Target, a periplasmic heavy metal sensor from Alphaproteobacteria (possibly one domain of it): MTEDQRTRVQELHAAMQAEAIPLGERLITQETDLDRQFATKAVTPVSLQAATAEIGATQAALRLAHLRYHLSTLDVLTPEQGRRYGELRGYQASGGHGHGHKGHH
Starting binder, a nanobody: QVQLVETGGGLVQAGGSLRLSCAASGNISSILEMGWYRQAPGKQRELVAAIFYSGSTNYADSVQGRFTISRDNAKNAVYLQMNSLTPEDTAVYFCNAIGFGKDSLWSLFNYWGQGTQVTVSS

Computed backbone of the complex, before any changes:
Amino acid sequence: MTEDQRTRVQELHAAMQAEAIPLGERLITQETDLDRQFATKAVTPVSLQAATAEIGATQAALRLAHLRYHLSTLDVLTPEQGRRYGELRGYQASGGHGHGHKGHH
Amino acid sequence: QVQLVETGGGLVQAGGSLRLSCAASGNISSILEMGWYRQAPGKQRELVAAIFYSGSTNYADSVQGRFTISRDNAKNAVYLQMNSLTPEDTAVYFCNAIGFGKDSLWSLFNYWGQGTQVTVSS
Repeated sequence: MTEDQRTRVQELHAAMQAEAIPLGERLITQETDLDRQFATKAVTPVSLQAATAEIGATQAALRLAHLRYHLSTLDVLTPEQGRRYGELRGYQASGGHGHGHKGHH
Repeated sequence: QVQLVETGGGLVQAGGSLRLSCAASGNISSILEMGWYRQAPGKQRELVAAIFYSGSTNYADSVQGRFTISRDNAKNAVYLQMNSLTPEDTAVYFCNAIGFGKDSLWSLFNYWGQGTQVTVSS
């Protein structure tokens, strides 16, 4: 990467982190609350549905924040650099727990 | 990979103090939460204290007011100041970190240290 490209990508990464950190903290809080509901036997079918919906929305927002960063990074790079970036960022089947073979975009 | 290295455990008399330290290194974009858990023989591992990147803290009731958690975000380090120790605080203390790796798109890593022994004698 050129010096200008490196600076621009670092700025995009910082902006993504500023968005993702509060979402990640919210996700940790939501998962902890759901675990507590089970541990105290306070969980009901209604509370479970609500908790899982909120967790799902937070996860979707996190994925959007990361994927938006990747799209913006690709706009900074040449097509050849973009192919190399995709390989290094782990758009490969084994990149995650049971989801590594699907759905990474 | 992320590695967590704990230091500061040991033997101390009841009423004494210890300070635990843990530093994270490796494939890290950001660490959202760092914390300390403990496990006494025959017991399940339990939360002692945790701190978010933002500085928000959570303490187990049994340590509230006696223990203080803090972190240094630039060093990816977490610290636990343990005051007024009692024999009931005797356990292996584990550092934990939850965050984003450099290769992760949206999934959180969750890594544990190997543990450091804290023994409080009467």

Both chains are numbered sequentially from the first residue shown, so the nanobody numbers do not follow an antibody scheme. Everything said here about structure and binding comes from computational prediction, not from measurement.

The site lies on target helices. Leu27, Ile28, Ile21, Ala20 and Leu62 offer greasy surface, while Glu25, Gln17, Arg63 and His66 add polar or charged groups. In the starting model, binder Leu32 (CDR1) sits against Ile21, Gly24, Glu25 and Ile28. Phe52, Tyr53 and Ser54 (CDR2) gather around Glu25, and Phe100, Trp106 and Leu108 (CDR3) cover Ala20, Leu62 and Leu27. The starting binder is the first working design. Each variant is built on the current working design and replaces it only if predicted to bind better.

## Variant 1: positions 54 and 106

The changes are serine 54 to histidine and tryptophan 106 to glutamate. Ser54 hydrogen-bonds to target Glu25 through both backbone and side chain; Trp106 lies against Leu62 and Arg63. Together the changes are predicted to destabilize the complex strongly, and the working design stays. The model settles on no reliable arrangement, so new contacts cannot be read. One plausible factor is the loss of a large aromatic surface at 106 in favor of a charge.

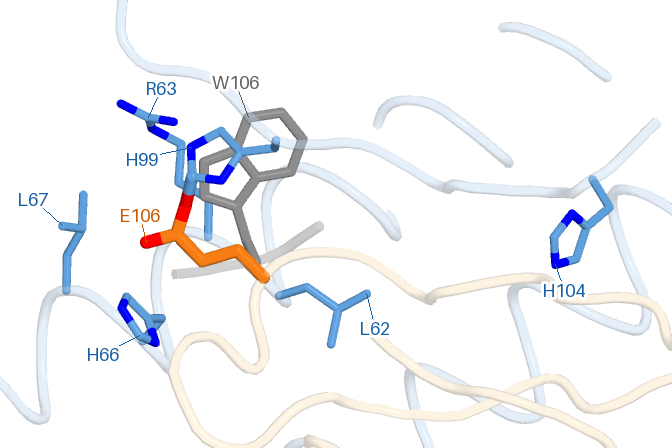
Tryptophan 106 to glutamate, with the old side chain gray, the new one orange, and target residues including Leu62, Arg63 and His66 blue. The close-ups each come from a single predicted structure, whose polar contacts are dashed; the text goes by what most predictions agree on, which may be fewer bonds.

## Variant 2: positions 29, 53, 54 and 102

The changes are serine 29 to isoleucine, tyrosine 53 to lysine, serine 54 to threonine and lysine 102 to arginine. Ser29 hydrogen-bonds to Gln17, Tyr53 touches Ile21 and bonds to Glu25 through its backbone, and Ser54 also bonds to Glu25. Lys102 has no steady contact. Predicted target engagement is reduced relative to the working design, which is kept. Ile29 still rests on Gln17, but Lys53 and Thr54 only graze Glu25. The weakened polar hold on Glu25 may explain the decline.

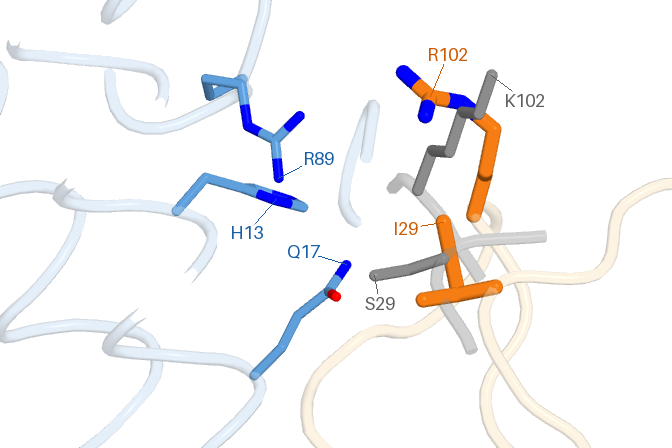
Serine 29 to isoleucine and lysine 102 to arginine, near target His13, Gln17 and Arg89.

## Variant 3: positions 33, 53 and 105

The changes are glutamate 33 to aspartate, tyrosine 53 to glycine and leucine 105 to tyrosine. Glu33 touches Ile28, Tyr53 serves Ile21 and Glu25, and Leu105 lies against His104 with a backbone hydrogen bond to His66. The predicted outcome is a large decline, so the working design is unchanged. No trustworthy interface emerges. Glycine removes the whole tyrosine side chain, which may contribute, but the changes cannot be separated.

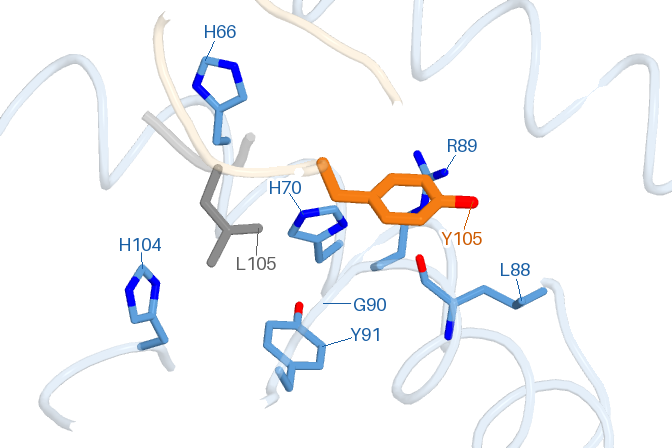
Leucine 105 to tyrosine, with the variant laid onto the earlier design's pose, near target His66, Arg89 and His104.

## Variant 4: positions 32, 100, 102 and 103

The changes are leucine 32 to glycine, phenylalanine 100 to isoleucine, lysine 102 to arginine and aspartate 103 to asparagine. Leu32 fills the surface around Ile21 and Ile28, and Phe100 covers Ala20, Leu62 and His66; the other two have no steady contact. The complex is predicted to be strongly destabilized, and the working design stands. The modelled binding mode is too uncertain to interpret. Losing the greasy side chain at 32 is a likely contributor.

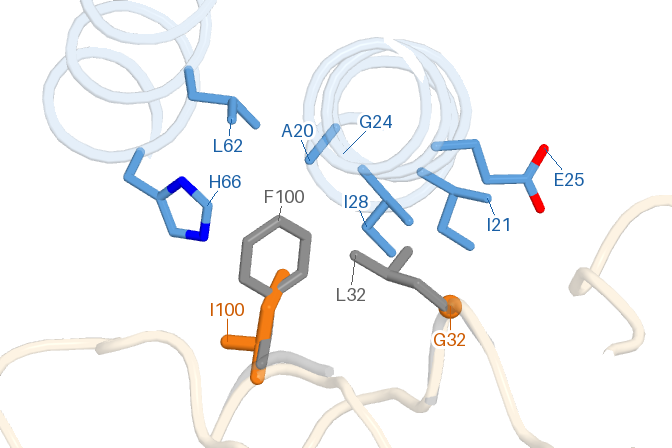
Leucine 32 to glycine and phenylalanine 100 to isoleucine, with the variant laid onto the earlier design's pose, near target Ile21, Ile28 and Leu62.

## Variant 5: positions 29, 54 and 107

The changes are serine 29 to phenylalanine, serine 54 to arginine and serine 107 to arginine. Ser29 bonds to Gln17 and Ser54 to Glu25, while Ser107 has no steady contact. Target engagement is predicted to improve, and this variant becomes the working design. Phe29 now covers His13, Met16 and Gln17. Arg54 keeps the backbone bond to Glu25, adds a salt bridge to it, and reaches Ile21 and Pro22. Opposite charges at 54 and more buried surface at 29 plausibly help; Arg107 still touches nothing steadily.

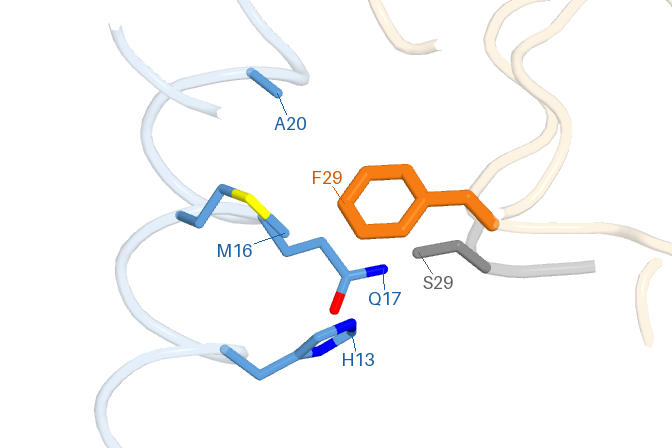
Serine 29 to phenylalanine, near target His13, Met16, Gln17 and Ala20.

## Variant 6: positions 30, 54, 103 and 106

The changes are serine 30 to histidine, arginine 54 to histidine, aspartate 103 to leucine and tryptophan 106 to serine. Ser30 brushes Gln17 and Ile21, Arg54 holds Glu25, Asp103 forms a salt bridge with Arg89, and Trp106 covers Arg63 and His66. The predicted result is a large decline; the working design is retained. His30 gains Ile21, but His54 and Leu103 make only slight contact, and Ser106 keeps only His66. Losing two salt bridges and an aromatic surface together is a reasonable explanation.

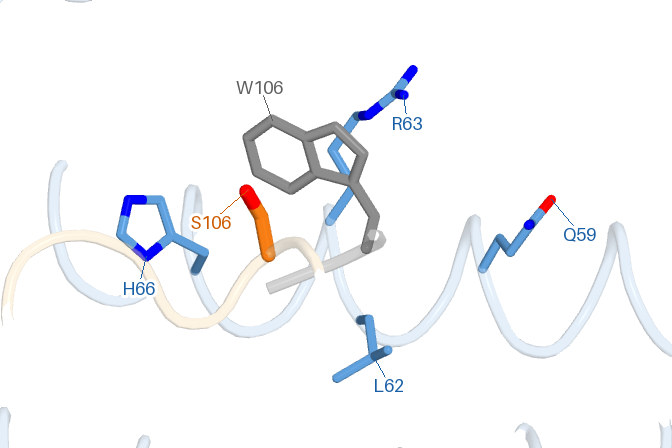
Tryptophan 106 to serine, near target Gln59, Leu62, Arg63 and His66.

## Variant 7: positions 32 and 106

The changes are leucine 32 to tyrosine and tryptophan 106 to tyrosine. Leu32 touches Ile21, Gly24, Glu25 and Ile28; Trp106 touches Arg63 and His66. The pair is predicted to destabilize the complex, and the working design remains. The binder shifts on the target: Tyr32 loses Glu25 and Ile28, while Tyr106 trades His66 for Tyr91. The bulkier, more polar tyrosine may suit the greasy spot at 32 less well.

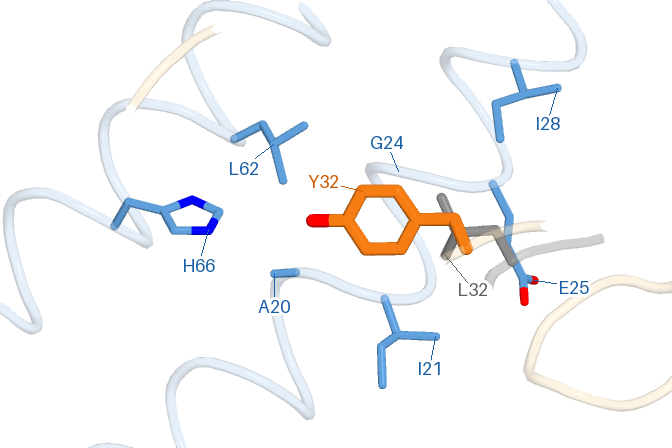
Leucine 32 to tyrosine, near target Ile21, Gly24, Glu25 and Ile28.

## Variant 8: positions 54, 100 and 108

The changes are arginine 54 to methionine, phenylalanine 100 to valine and leucine 108 to tyrosine. Arg54 pairs with Glu25, Phe100 touches Gly24 and Leu62, and Leu108 covers Leu27 and Ile28. Predicted engagement falls far below that of the working design, which is kept. The contacts cannot be read with confidence. Methionine has no charge to offer Glu25, which may be part of the cause.

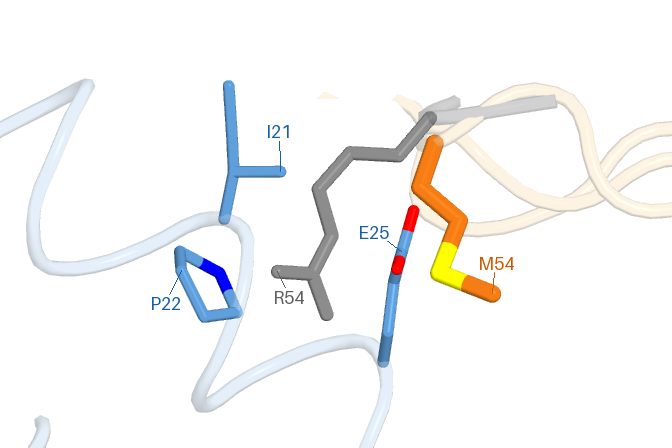
Arginine 54 to methionine, with the variant laid onto the earlier design's pose, near target Ile21, Pro22 and Glu25.

## Variant 9: positions 33, 54 and 106

The changes are glutamate 33 to valine, arginine 54 to serine and tryptophan 106 to phenylalanine. Glu33 touches Ile28, Arg54 grips Glu25, and Trp106 meets Arg63 and His66. For binding, the computed outcome is a steep decline, and the working design does not move. No dependable pose is found. Serine cannot form the salt bridge that arginine makes, a plausible weakness, though blame cannot be assigned to one change.

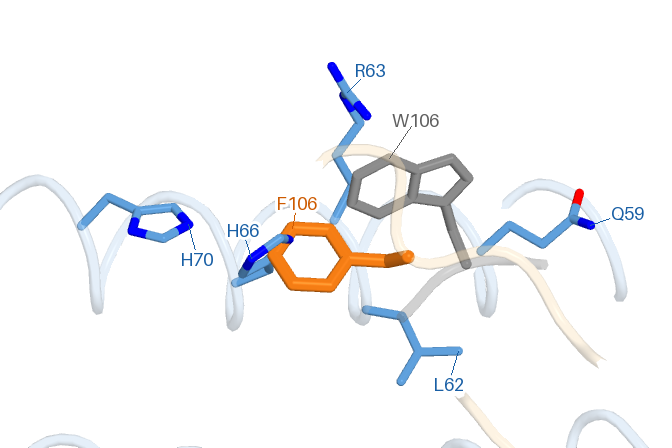
Tryptophan 106 to phenylalanine, with the variant laid onto the earlier design's pose, near target Leu62, Arg63 and His66.

## Variant 10: positions 29, 53, 105 and 108

The changes are phenylalanine 29 to isoleucine, tyrosine 53 to aspartate, leucine 105 to isoleucine and leucine 108 to asparagine. Phe29 covers His13, Met16 and Gln17; Tyr53 touches Ile21 and bonds to Glu25; Leu105 meets Met16 and His66; Leu108 meets Leu27 and Ile28. The complex is predicted to be far less stable, so the working design carries on. Its contacts remain unresolved. Aspartate near Glu25 would put like charges close together, a likely penalty.

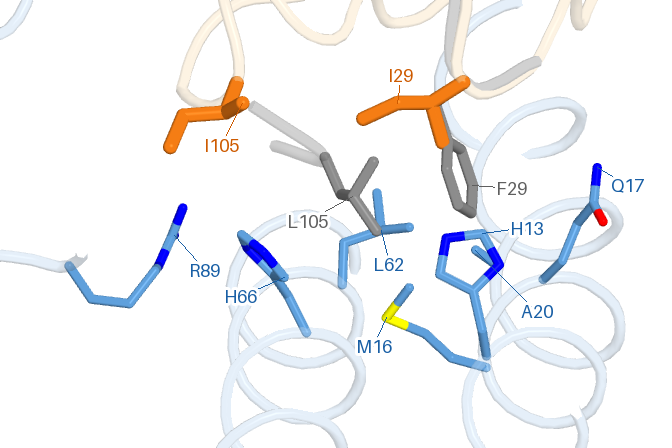
Phenylalanine 29 to isoleucine and leucine 105 to isoleucine, with the variant laid onto the earlier design's pose, near target His13, Met16 and His66.

## Variant 11: positions 29, 32, 33 and 52

The changes are phenylalanine 29 to isoleucine, leucine 32 to histidine, glutamate 33 to glycine and phenylalanine 52 to serine. Phe29 covers His13, Met16 and Gln17, Leu32 and Glu33 touch Ile28, and Phe52 rests on Glu25 and Ile28. Predicted engagement is much reduced, and the working design holds. The binder adopts a different pose: Ile29 keeps a backbone bond to His13, His32 turns to Ala20, Gly24, Leu62 and His66, and Ser52 bonds to Glu25. That bond apparently does not make up for the lost greasy surface.

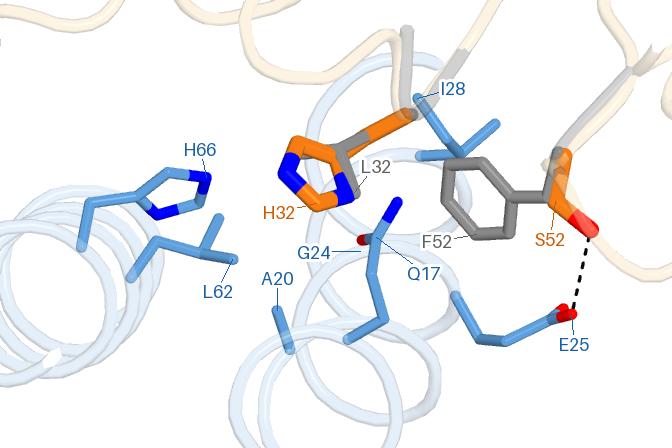
Leucine 32 to histidine and phenylalanine 52 to serine, with the old binder laid onto the new pose, near target Gly24, Glu25, Ile28 and Leu62.

## Variant 12: positions 100, 102, 104 and 106

The changes are phenylalanine 100 to leucine, lysine 102 to asparagine, serine 104 to proline and tryptophan 106 to phenylalanine. Phe100 touches Gly24 and Leu62, and Trp106 touches Arg63 and His66; Lys102 and Ser104 have no steady contact. The predicted outcome is an improvement, and this becomes the working design. The pose shifts. Leu100 keeps Leu62, while Phe106 now covers Ala20, Leu62 and His66. Phenylalanine, smaller than tryptophan but still aromatic, may fit this greasy patch better, though the four changes arrive together.

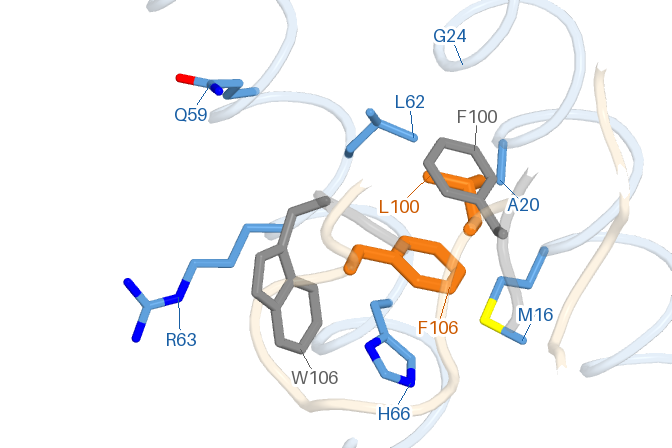
Tryptophan 106 to phenylalanine and phenylalanine 100 to leucine, near target Ala20, Gly24, Leu62 and His66.

## Variant 13: positions 30 and 31

The changes are serine 30 to valine and isoleucine 31 to valine. Ser30 only brushes Ile21, and Ile31 has no steady contact. The pair is predicted to stabilize the complex, and it is carried forward. Val30 now rests on Ile21, while Val31 still touches nothing steadily. Matching a greasy side chain to a greasy target residue is a sensible explanation.

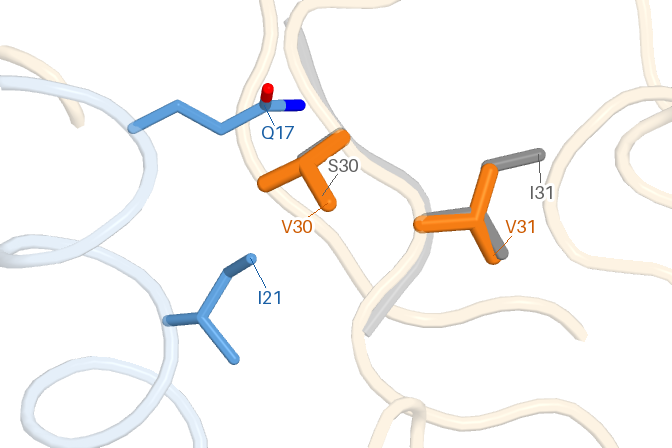
Serine 30 to valine and isoleucine 31 to valine, near target Gln17 and Ile21.

## Variant 14: positions 29, 32, 52 and 54

The changes are phenylalanine 29 to tyrosine, leucine 32 to lysine, phenylalanine 52 to tyrosine and arginine 54 to aspartate. Phe29 covers His13, Met16 and Gln17, Leu32 sits on Ile21, Gly24 and Ile28, Phe52 touches Glu25 and Ile28, and Arg54 pairs with Glu25. A large decline is predicted, leaving the working design in place. The model gives no clear interface. Aspartate at 54 reverses the charge facing Glu25, which probably hurts.

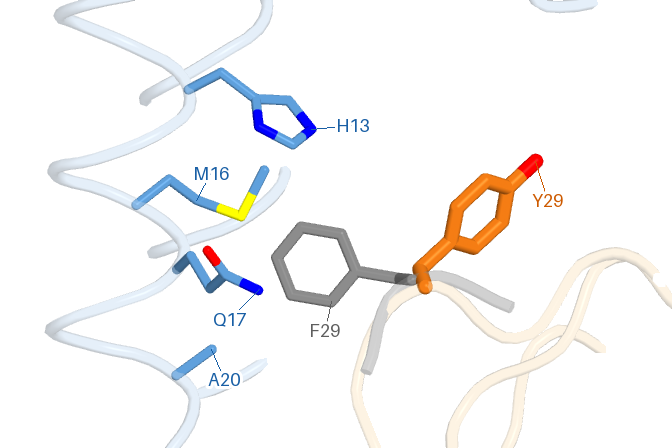
Phenylalanine 29 to tyrosine, with the variant laid onto the earlier design's pose, near target His13, Met16, Gln17 and Ala20.

## Variant 15: positions 32, 53 and 54

The changes are leucine 32 to isoleucine, tyrosine 53 to leucine and arginine 54 to serine. Leu32 contacts Ile21, Gly24 and Ile28, Tyr53 contacts Ile21 and bonds to Glu25, and Arg54 forms the salt bridge to Glu25. The complex is predicted to be strongly destabilized, and the working design persists. Ile32 keeps Gly24 and Ile28, and Leu53 keeps Ile21, but Ser54 has no steady contact. The lost polar hold on Glu25 is the likeliest reason.

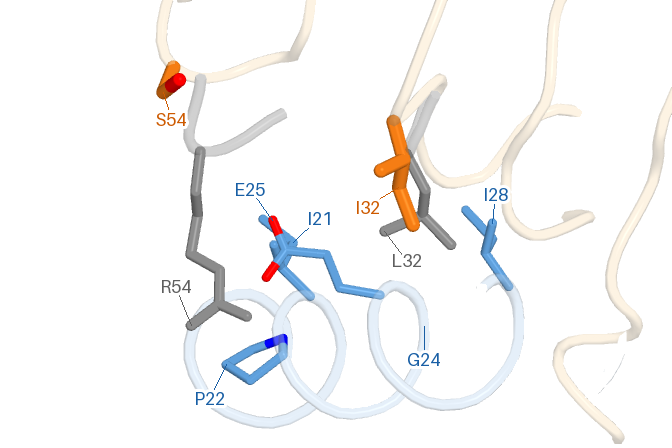
Leucine 32 to isoleucine and arginine 54 to serine, near target Ile21, Pro22, Glu25 and Ile28.

## Variant 16: positions 32, 52 and 100

The changes are leucine 32 to glycine, phenylalanine 52 to tyrosine and leucine 100 to histidine. Leu32 covers Ile21, Gly24 and Ile28, Phe52 rests on Glu25 and Ile28, and Leu100 lightly meets Ala20 and Leu62. Engagement is predicted to drop sharply, and the working design is kept. No pose is clear enough to describe. Glycine leaves the greasy surface under position 32 without a partner, a probable factor.

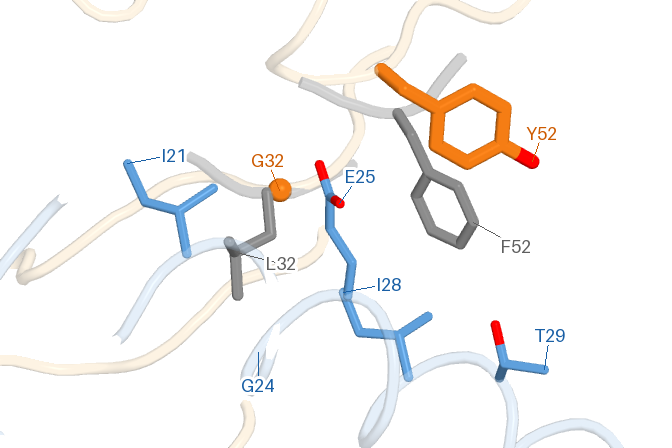
Leucine 32 to glycine and phenylalanine 52 to tyrosine, near target Ile21, Gly24, Glu25 and Ile28.

## What this target wants from a binder

The best design overall is the one reached at variant 13, predicted to bind far better than the starting nanobody: QVQLVETGGGLVQAGGSLRLSCAASGNIFVVLEMGWYRQAPGKQRELVAAIFYRGSTNYADSVQGRFTISRDNAKNAVYLQMNSLTPEDTAVYFCNAIGLGNDPLFRLFNYWGQGTQVTVSS

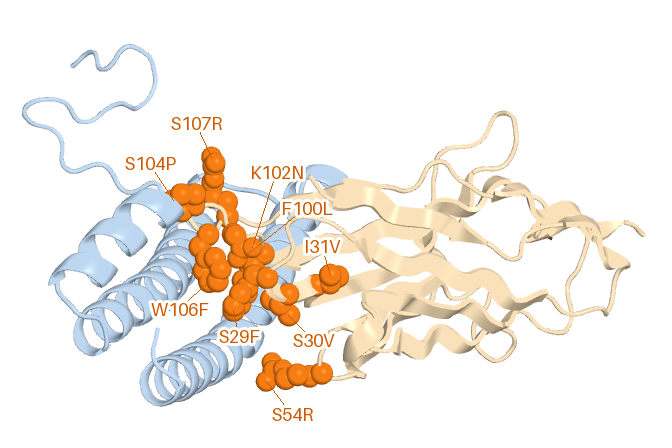
The whole final complex, with the target pale blue, the binder pale orange, and the side chains that differ from the start shown as orange spheres.

The predictions favor a greasy core ringed by a few polar anchors. At 32, leucine suits Ile21, Gly24 and Ile28; glycine, tyrosine, histidine, lysine and isoleucine all appear in weaker variants, always alongside other changes. Phe52 and Leu108 cover Ile28, and every replacement tried there coincides with a large decline. Valine at 30 adds contact with Ile21.

Position 54 favors arginine, whose positive charge answers Glu25. Neutral or negative replacements accompany losses, so they are best avoided. Tyr53 supports the same region through Ile21 and a backbone bond to Glu25.

Phenylalanine at 29 suits His13, Met16 and Gln17; isoleucine and tyrosine appear only in weaker combinations. At 106, phenylalanine belongs to the best design, covering Met16, Ala20, Leu62 and His66, yet it also appears in a failed combination, so its value may depend on its neighbors. Glutamate, serine and tyrosine fare poorly there in company. Glu33 touches Ile28, and none of its replacements comes with a gain. Since nearly every variant mixes changes, these are preferences, not proofs.